Student: What surface does this nanobody cover on its target, a PadR family DNA-binding transcriptional regulator from Actinomycetes?

The target sequence is: MTSRGNLSPVVLAVLALLAEGPRHAYGMQQLIKERGVDLVVNVRTRSGLHTALDRLVRDGLVRVHAVERAERRPERTLYAITETGREALLAAVRSGISAPAAEFPLFPAAVSFLHLLTPEDTLVHLRQRIEALRQQLDTTEAVLQASHKAYVPRLHLLEHEHRTAVVTAELAWLHGVCEDLETGELGWEPYC

The starting nanobody is: QVQLQESGGGLVQPGGSLRLSCAASGFTVGDYWMSWVRQAPGEGREWVSSISAGGGATYYADSVKGRFTIARDNVKNTLYLLMDSLKSDDTAVYYCARFDIAKAELSWGQGTQVTVSS

Modelled complex:
């Protein structure tokens, strides 16, 4: 249950796709991949998509528009957004950009327990994180460059701009910490 | 596979009108960022107009704004460019293009010739 009426990122993405017109679940999963939505929203599992759709139907934000049956194929349900769903979508977008939600990602939590590792072990793993984040940044920058060549207006690239800004800031912090570990300016004796 | 086929070009007098069509196969036109791009003889490609995935937001180069209209018909899976008040400067091969943002890829059609001549 989302707190205070906010929609989860997966539910928000599904509702936004259905605002464009009726769609089958498998078609939505394909569009999420092809439009790069999964670069900013974690919708990698089929069960998560179906769970989101079931909740939206139960809450009256989406309806079953048609059920299609083909011999030797599973039923294909065509979903459509309701008027209440459109209103909820707009409210969720407004709330999502104005109210910072409490998020509890794993990395800061792990950082708070670095005293359980040696400084040398910490440096190895932080360097691995730097490499992974550089790869993510390269992907996002390639999308931005290709989009500029395709004349995609900035409005449609803002989520990628934001991701670039966040990853760049984390990389700057990681490089600083790794430098301090390398010089010994940051160090400790592990408890374990 | 992704295929795009432009048609509807031809010879027209200044001030005239044309409608270009781009028949698509292998994908649904309404699901992608779609564009018209033109290339005049001896010049590079010039962006003309785009329509967004899903929502149908439309965008135009300054040189064609107010004269050209981009549209699509998802039933026929076809993209259109409605060209009014044509000028000699509009003479070019017009291409339909699909942008796949996840793959950072453009797919192009073969083009259709538009010639504006008095």
């Amino acid at each position: 249950m989302t707190s205070r009426g906010n929609l989860s990122p997966v539910v928000l993405a599904v509702l936004a796709l259905l605002a464009e017109g009726p769609r089958h679940a498998y078609g939505m999963q394909q569009l999420i991949k092809e439009r790069g939505v999964d670069l900013v929203v974690n919708v990698r599992t089929r069960s998560g998509l179906h769970t989101a759709l079931d909740r939206l139907v139960r809450d009256g934000l989406v309806r079953v528009h048609a059920v299609e049956r083909a011999e030797r194929r599973p039923e294909r349900t065509l979903y459509a957004i309701t008027e209440t769903g459109r209103e909820a979508l707009l409210a969720a977008v407004r709330s999502g950009i104005s109210a910072p939600a409490a998020e509890f990602p794993l990395f800061p939590a792990a950082v708070s327990f670095l005293h359980l590792l040696t400084p040398e072990d910490t440096l190895v793993h932080l360097r691995q994180r730097i490499e992974a984040l550089r790869q993510q940044l390269d992907t996002t920058e390639a999308v931005l460059q290709a989009s500029h060549k395709a004349y995609v207006p900035r409005l449609h690239l803002l989520e990628h701009e934001h991701r670039t800004a966040v990853v760049t800031a984390e990389l700057a912090w990681l490089h600083g910490v790794c430098e301090d570990l390398e010089t010994g300016e940051l160090g400790w004796e592990p408890y374990c | 596979q992704v295929q795009l086929q432009e048609s509807g070009g031809g010879l027209v007098q200044p001030g005239g009108s044309l409608r270009l069509s781009c028949a698509a196969s292998g994908f649904t036109v309404g699901d992608y960022w779609m564009s018209w791009v033109r290339q005049a003889p001896g010049e590079g490609r010039e962006w003309v107009s785009s329509i967004s995935a899903g929502g149908g937001a439309t965008y135009y180069a300054d040189s064609v704004k107010g004269r050209f209209t981009i549209a699509r018909d998802n039933v026929k899976n076809t993209l259109y460019l409605l060209m009014d008040s044509l000028k000699s400067d509009d003479t070019a091969v017009y291409y339909c293009a699909r942008f796949d943002i996840a793959k950072a890829e453009l797919s192009w059609g073969q083009g259709t010739q538009v010639t504006v001549s008095s």

Tutor: It covers two mostly helical patches. One is charged and includes target residues E20, R23, E34 and R35. The other, from A142 to H160, is largely nonpolar. Binder D31, Y32 and A102 meet the first, W33, W47, Y59, F99 and L106 meet the second, and I101 spans them. Numbering is sequential along each chain, with no antibody scheme. All structures and outcomes here are computed, not measured.

Student: The first candidate is G55→F, in the binder's CDR2. How does it fare?

Tutor: Predicted binding is improved. Glycine makes no lasting contact, whereas phenylalanine rests against target A19 and E20, probably covering helix surface that was left bare. This becomes the working design.

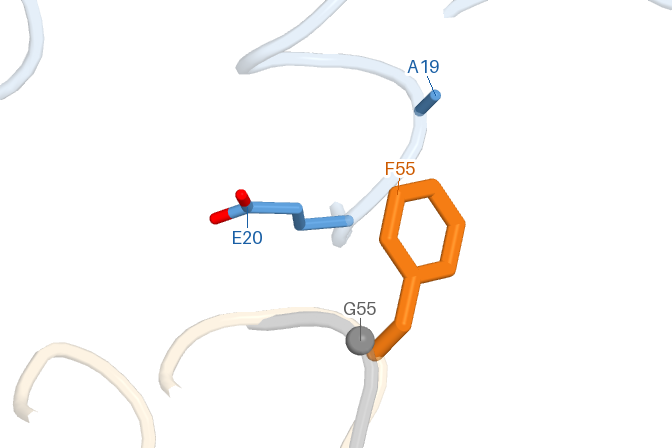
G55→F beside target A19 and E20, with the old side chain gray, the new one orange and target residues blue. Throughout, dashed lines are the polar contacts of just the one model drawn; the discussion ignores those that don't recur across predictions.

Student: What about L106→Y, in CDR3?

Tutor: Predicted binding is essentially unchanged. Either side chain lies against target A150, so the ring seems to add little. Binder I101 trades target R35 and V143 for V152, with no evident net benefit. L106 stays.

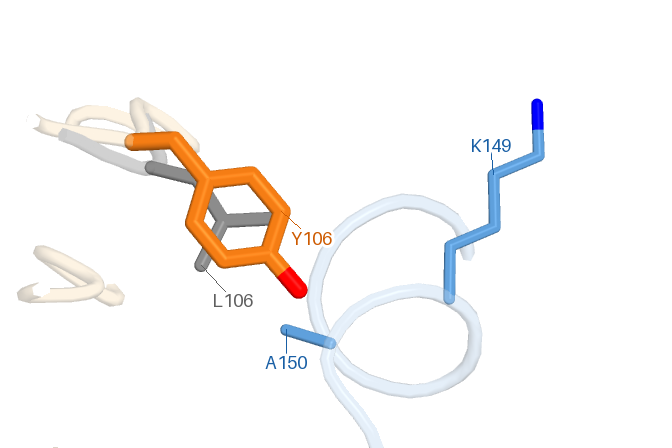
L106→Y with target K149 and A150.

Student: And A102→G, in the same loop?

Tutor: That mutation improves predicted binding. Alanine's packing against target E34 disappears, as does binder I101's contact with target V143, but the main-chain hydrogen bond to E34 survives. Lost contacts don't explain a gain; perhaps glycine lets the loop make that bond with less strain. G102 joins the working design.

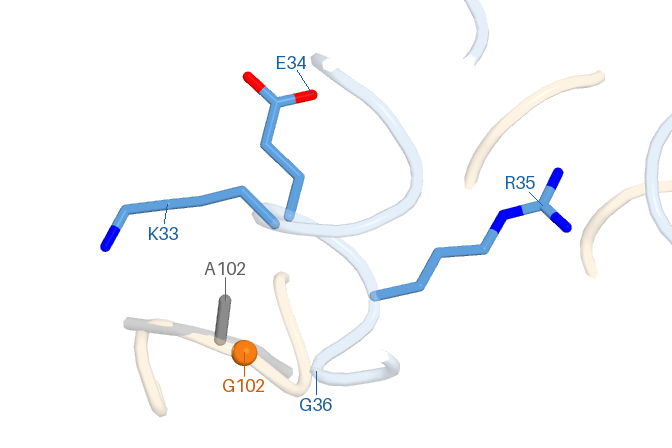
A102→G near target K33, E34, R35 and G36.

Student: Suppose D31→Q in CDR1 comes with G54→W in CDR2?

Tutor: Predicted binding is greatly reduced, and neither mutation is kept. Binder D31, although close to the like-charged target E20, forms a salt bridge with R23, touches L31 and makes a backbone hydrogen bond to R35. Binder G54 only grazes E20 and R35. The mutant cannot be placed reliably on the target, so its contacts are unknown. The lost charge, the added bulk or both could be responsible.

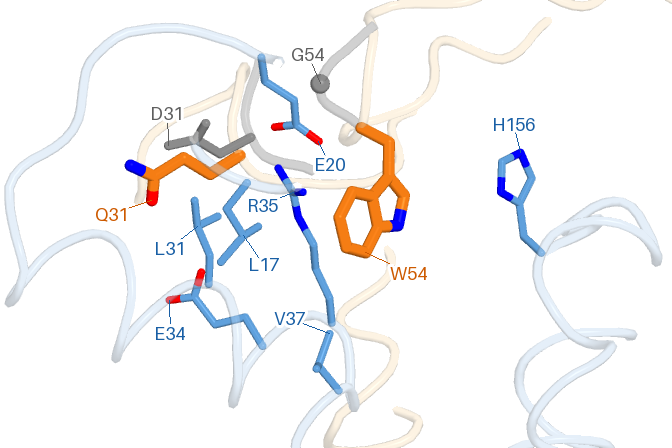
D31→Q and G54→W among target residues including E20, L31 and R35.

Student: What does F99→R do in CDR3?

Tutor: It reduces predicted binding. Phenylalanine covers target A146, S147, A150 and V152. Arginine keeps S147 and V152 and hydrogen-bonds to the serine, but leaves the alanines. Binder W33 and I101 gain contacts without making up the difference. This mostly nonpolar patch probably suits a charged group poorly, and F99 remains.

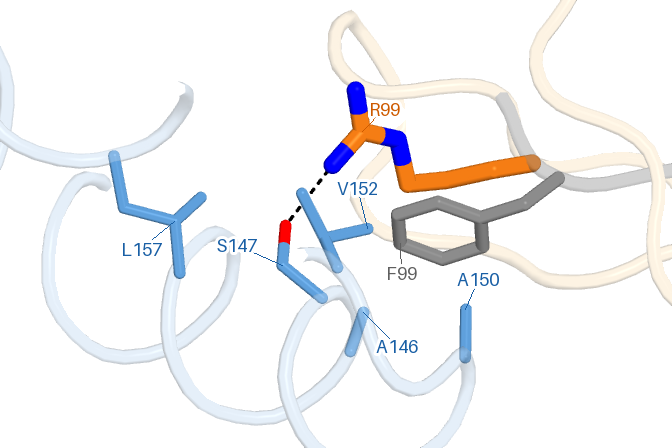
F99→R facing target A146, S147, A150, V152 and L157.

Student: How about S35→N, in the binder's CDR1?

Tutor: This leaves predicted binding about the same. Serine scarcely reaches target A150, while the longer asparagine hydrogen-bonds to its backbone. Binder V37 also meets target Y151, and I101 regains V143. A new hydrogen bond may only repay the cost of taking polar groups out of water. The working design keeps S35.

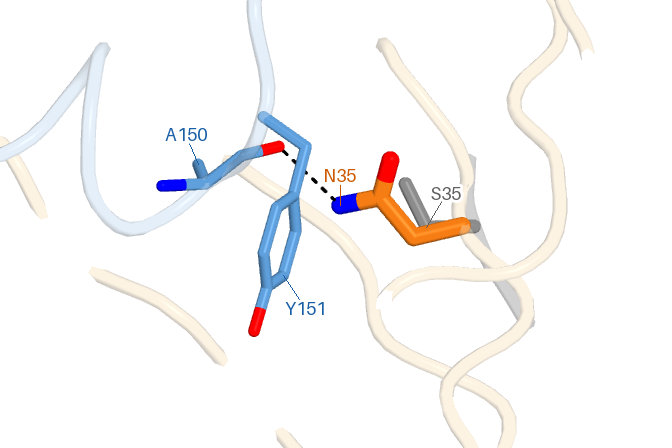
S35→N next to target A150 and Y151.

Student: The next candidate pairs Y32→F in CDR1 with G54→N in CDR2. What happens?

Tutor: Predicted binding is sharply reduced, so the pair is dropped. Binder F32 lies against target L31 and E34 but lacks the hydroxyl, and the hydrogen bond Y32 makes to E34 is gone. N54, like glycine, only brushes target E20 and R35. The missing bond is a plausible cause, but CDR2 may also need glycine's backbone freedom, and this candidate cannot separate the two.

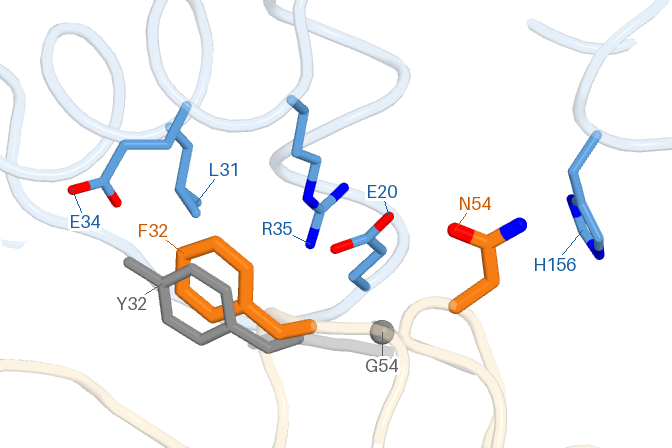
Y32→F and G54→N with target E20, L31, E34 and R35.

Student: And D100→S together with I101→M, in CDR3?

Tutor: Together they improve predicted binding. Binder D100 hardly touches target E34, whereas S100 hydrogen-bonds to its side chain and backbone. I101 leans on target R35; M101 instead reaches V143 and makes a main-chain bond with E34. Binder K103 gains a salt bridge to E34, and W33 bonds to the backbone of target A150. Removing a negative charge may let the loop settle around E34, though neither mutation can be credited alone. Both enter the working design.

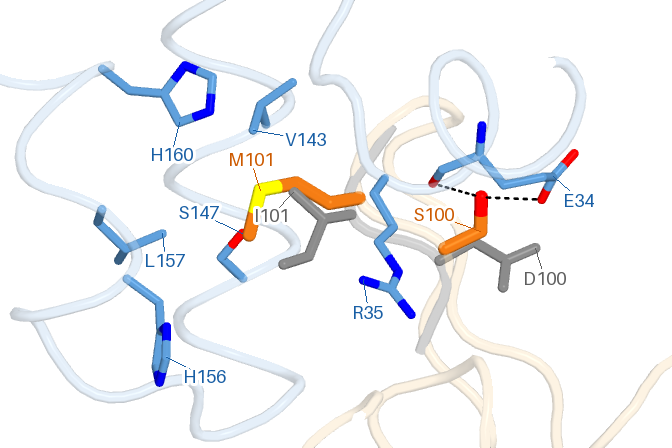
D100→S and I101→M amid target residues including E34, R35 and V143.

Student: What follows from W33→R in CDR1 plus G102→K in CDR3?

Tutor: A large reduction in predicted binding. Arginine still touches target V152 and P153 but loses tryptophan's hydrogen bond to A150. Lysine keeps the main-chain bond to target E34 and adds packing there, yet binder S100 and M101 lose their bonds to E34's backbone, and D31 its bond to target R35. Both patches seem disturbed, and neither mutation is carried forward.

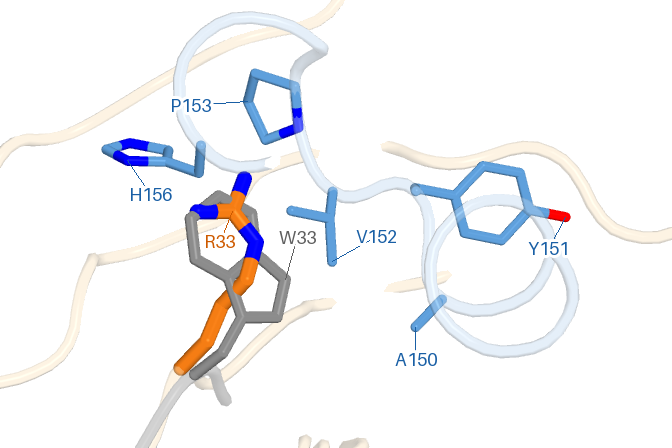
W33→R against target A150, Y151, V152, P153 and H156.

Student: What if CDR3 takes F99→L and K103→H?

Tutor: Predicted binding is roughly unchanged. Leucine holds target A146, S147 and A150, though not V152. Histidine replaces the salt bridge to target E34 with a hydrogen bond and touches K33. Elsewhere, binder S100 loses its bond to E34's backbone, while S35 and M101 gain contacts. A smaller nonpolar residue seems tolerable at 99, at least in this pairing. The working design stays as it is.

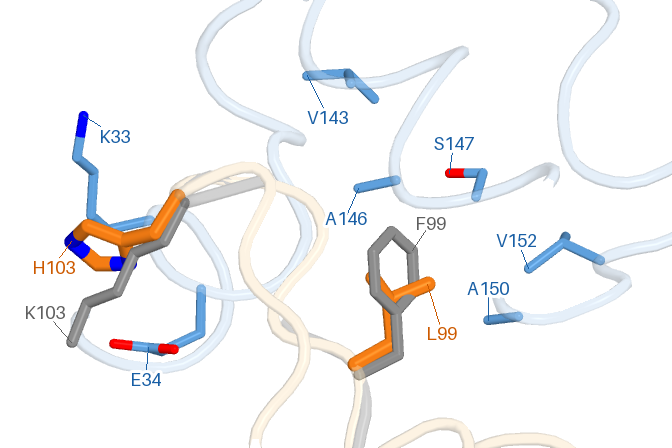
F99→L and K103→H with target residues including K33, E34, A146 and A150.

Student: How do S100→I and M101→F do in that loop?

Tutor: With this pair, predicted binding is reduced. Isoleucine touches target E34 but has no hydroxyl to make serine's hydrogen bonds. Phenylalanine retains the main-chain bond to E34 while shifting from target V143 to R35 and V152. The binder also loses K103's salt bridge and W33's bond to A150. Extra nonpolar bulk appears a poor exchange for the polar network, and S100 and M101 stay.

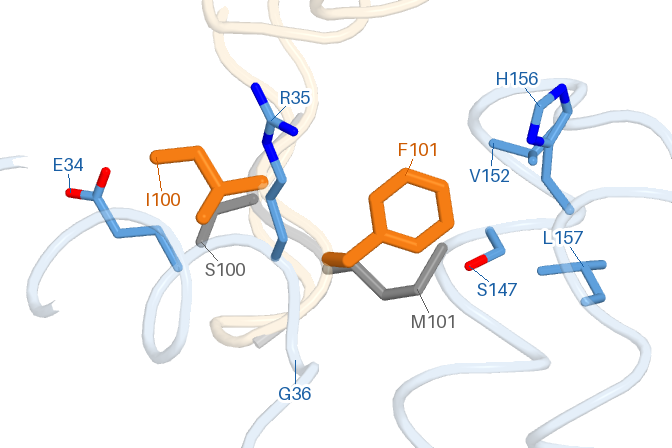
S100→I and M101→F near target residues including E34, R35 and V152.

Student: And G102→W by itself?

Tutor: Predicted binding is reduced. Tryptophan preserves glycine's main-chain bond and adds contact with target K33 and E34. However, binder S100 loses its bond to E34's backbone, and K103 lets go of E34. The new packing apparently costs its neighbors more than it supplies, so glycine is retained.

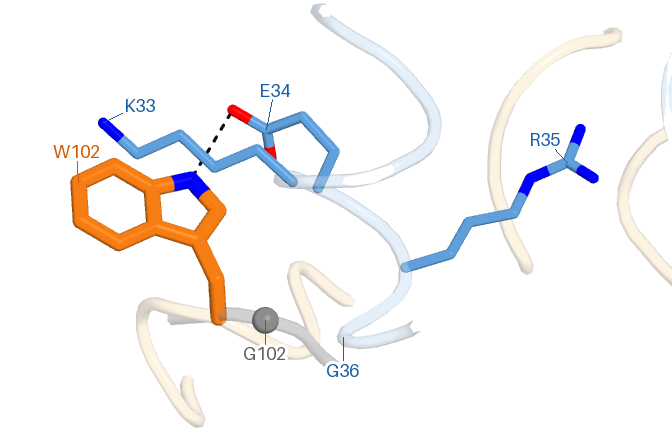
G102→W beside target K33, E34, R35 and G36.

Student: Back in CDR1, what about W33→L?

Tutor: Leucine reduces predicted binding. It keeps target V152 but loses P153 and the hydrogen bond to A150's backbone. A new bond from binder Y59 to target H156 doesn't compensate. Tryptophan offers a broad ring and a hydrogen-bond donor together, which probably explains why neither leucine nor arginine reproduces its contacts. W33 stays.

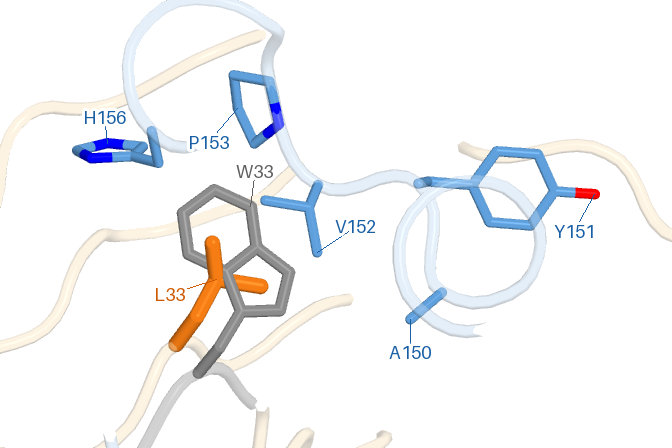
W33→L facing target A150, Y151, V152, P153 and H156.

Student: What is the effect of Y59→F, in CDR2?

Tutor: Predicted binding is effectively unchanged. Either ring sits against target P153. The tyrosine makes no hydrogen bond to the target in the working design, so removing its hydroxyl plausibly costs little. The mutation is not adopted.

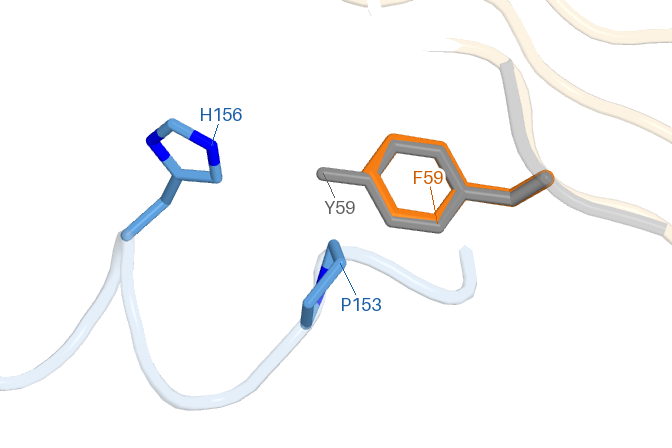
Y59→F with target P153 and H156.

Student: How does G102→Q compare with the working design?

Tutor: Its predicted binding is reduced. Like tryptophan, glutamine keeps the main-chain bond and touches target K33 and E34, while binder S100's bond to E34's backbone and K103's salt bridge vanish. Such different side chains causing the same losses, along with alanine's earlier showing, suggest that the loop fits best with no side chain here. G102 remains.

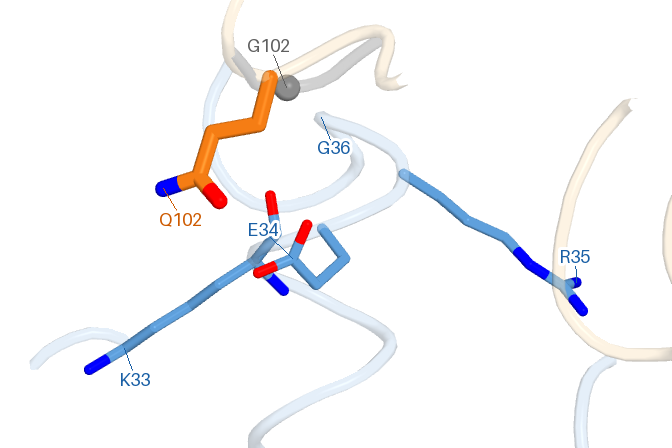
G102→Q alongside target K33, E34, R35 and G36.

Student: And its neighbor, K103→N?

Tutor: There is no appreciable change in predicted binding. Lysine's packing and salt bridge with target E34 give way to a hydrogen bond. As with histidine, a neutral polar partner seems sufficient. The working design keeps K103.

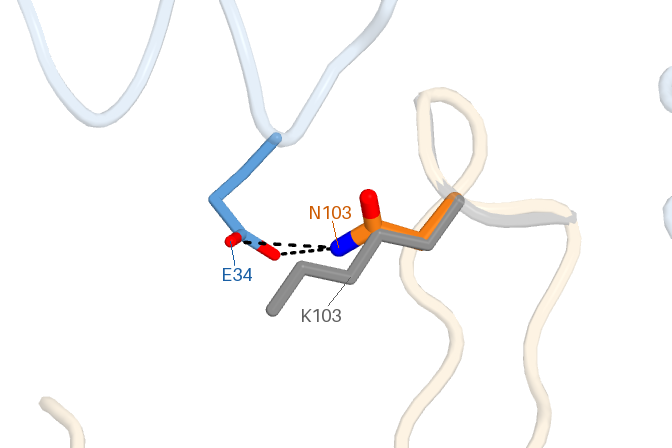
K103→N next to target E34.

Student: What does G54→Y do in CDR2?

Tutor: It reduces predicted binding and is set aside. Glycine only skims target E20 and R35. Tyrosine settles against E20, but binder F55 loses target A19, so the adjacent rings may compete for room. Every candidate replacing G54 fares worse, which would also fit a need for glycine's flexibility, though only this one isolates the position.

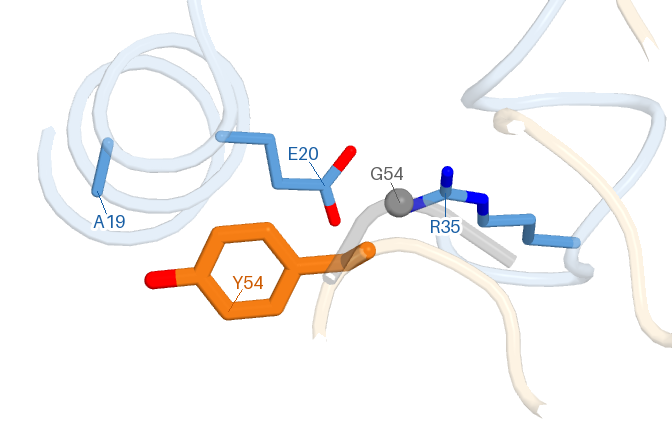
G54→Y near target A19, E20 and R35.

Student: Which design comes out best overall?

Tutor: The one carrying G55→F, D100→S, I101→M and A102→G. Its predicted binding is greatly improved over the start, and its modelled interface is moderately confident.

Its sequence is: QVQLQESGGGLVQPGGSLRLSCAASGFTVGDYWMSWVRQAPGEGREWVSSISAGFGATYYADSVKGRFTIARDNVKNTLYLLMDSLKSDDTAVYYCARFSMGKAELSWGQGTQVTVSS

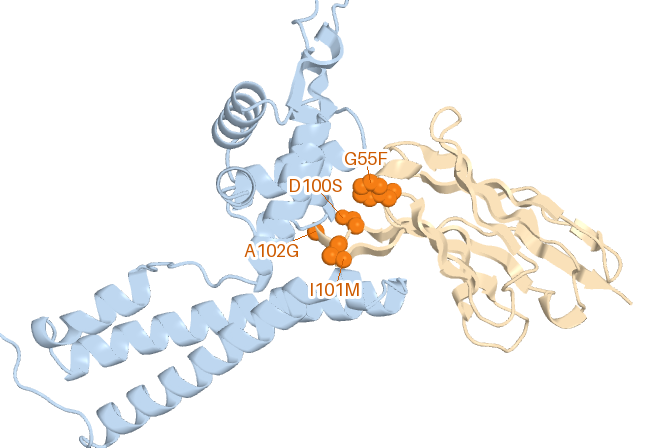
The whole final complex, with the target pale blue, the binder pale orange and side chains that differ from the start as orange spheres.

Student: So what does this target want from a binder?

Tutor: On the charged patch, the predictions favor surrounding target E34 with polar partners: binder Y32, a small hydrogen-bonding residue at 100, the main chain of 101 and 102, and lysine or a neutral polar residue at 103. Nearby, acidic D31 pairs with target R23, and an aromatic ring at 55 covers target A19 and E20.

On the nonpolar patch, they favor binder W33 against target A150, V152 and P153, a hydrophobic residue at 99, and methionine at 101 reaching target V143. The preferences at 31, 32, 100 and 101 rest on paired mutations and are less certain. Binder positions 35, 59 and 106 tolerate the changes tried.

The predictions disfavor side chains at binder positions 54 and 102, arginine at 99, replacing W33, and added bulk that costs hydrogen bonds around target E34.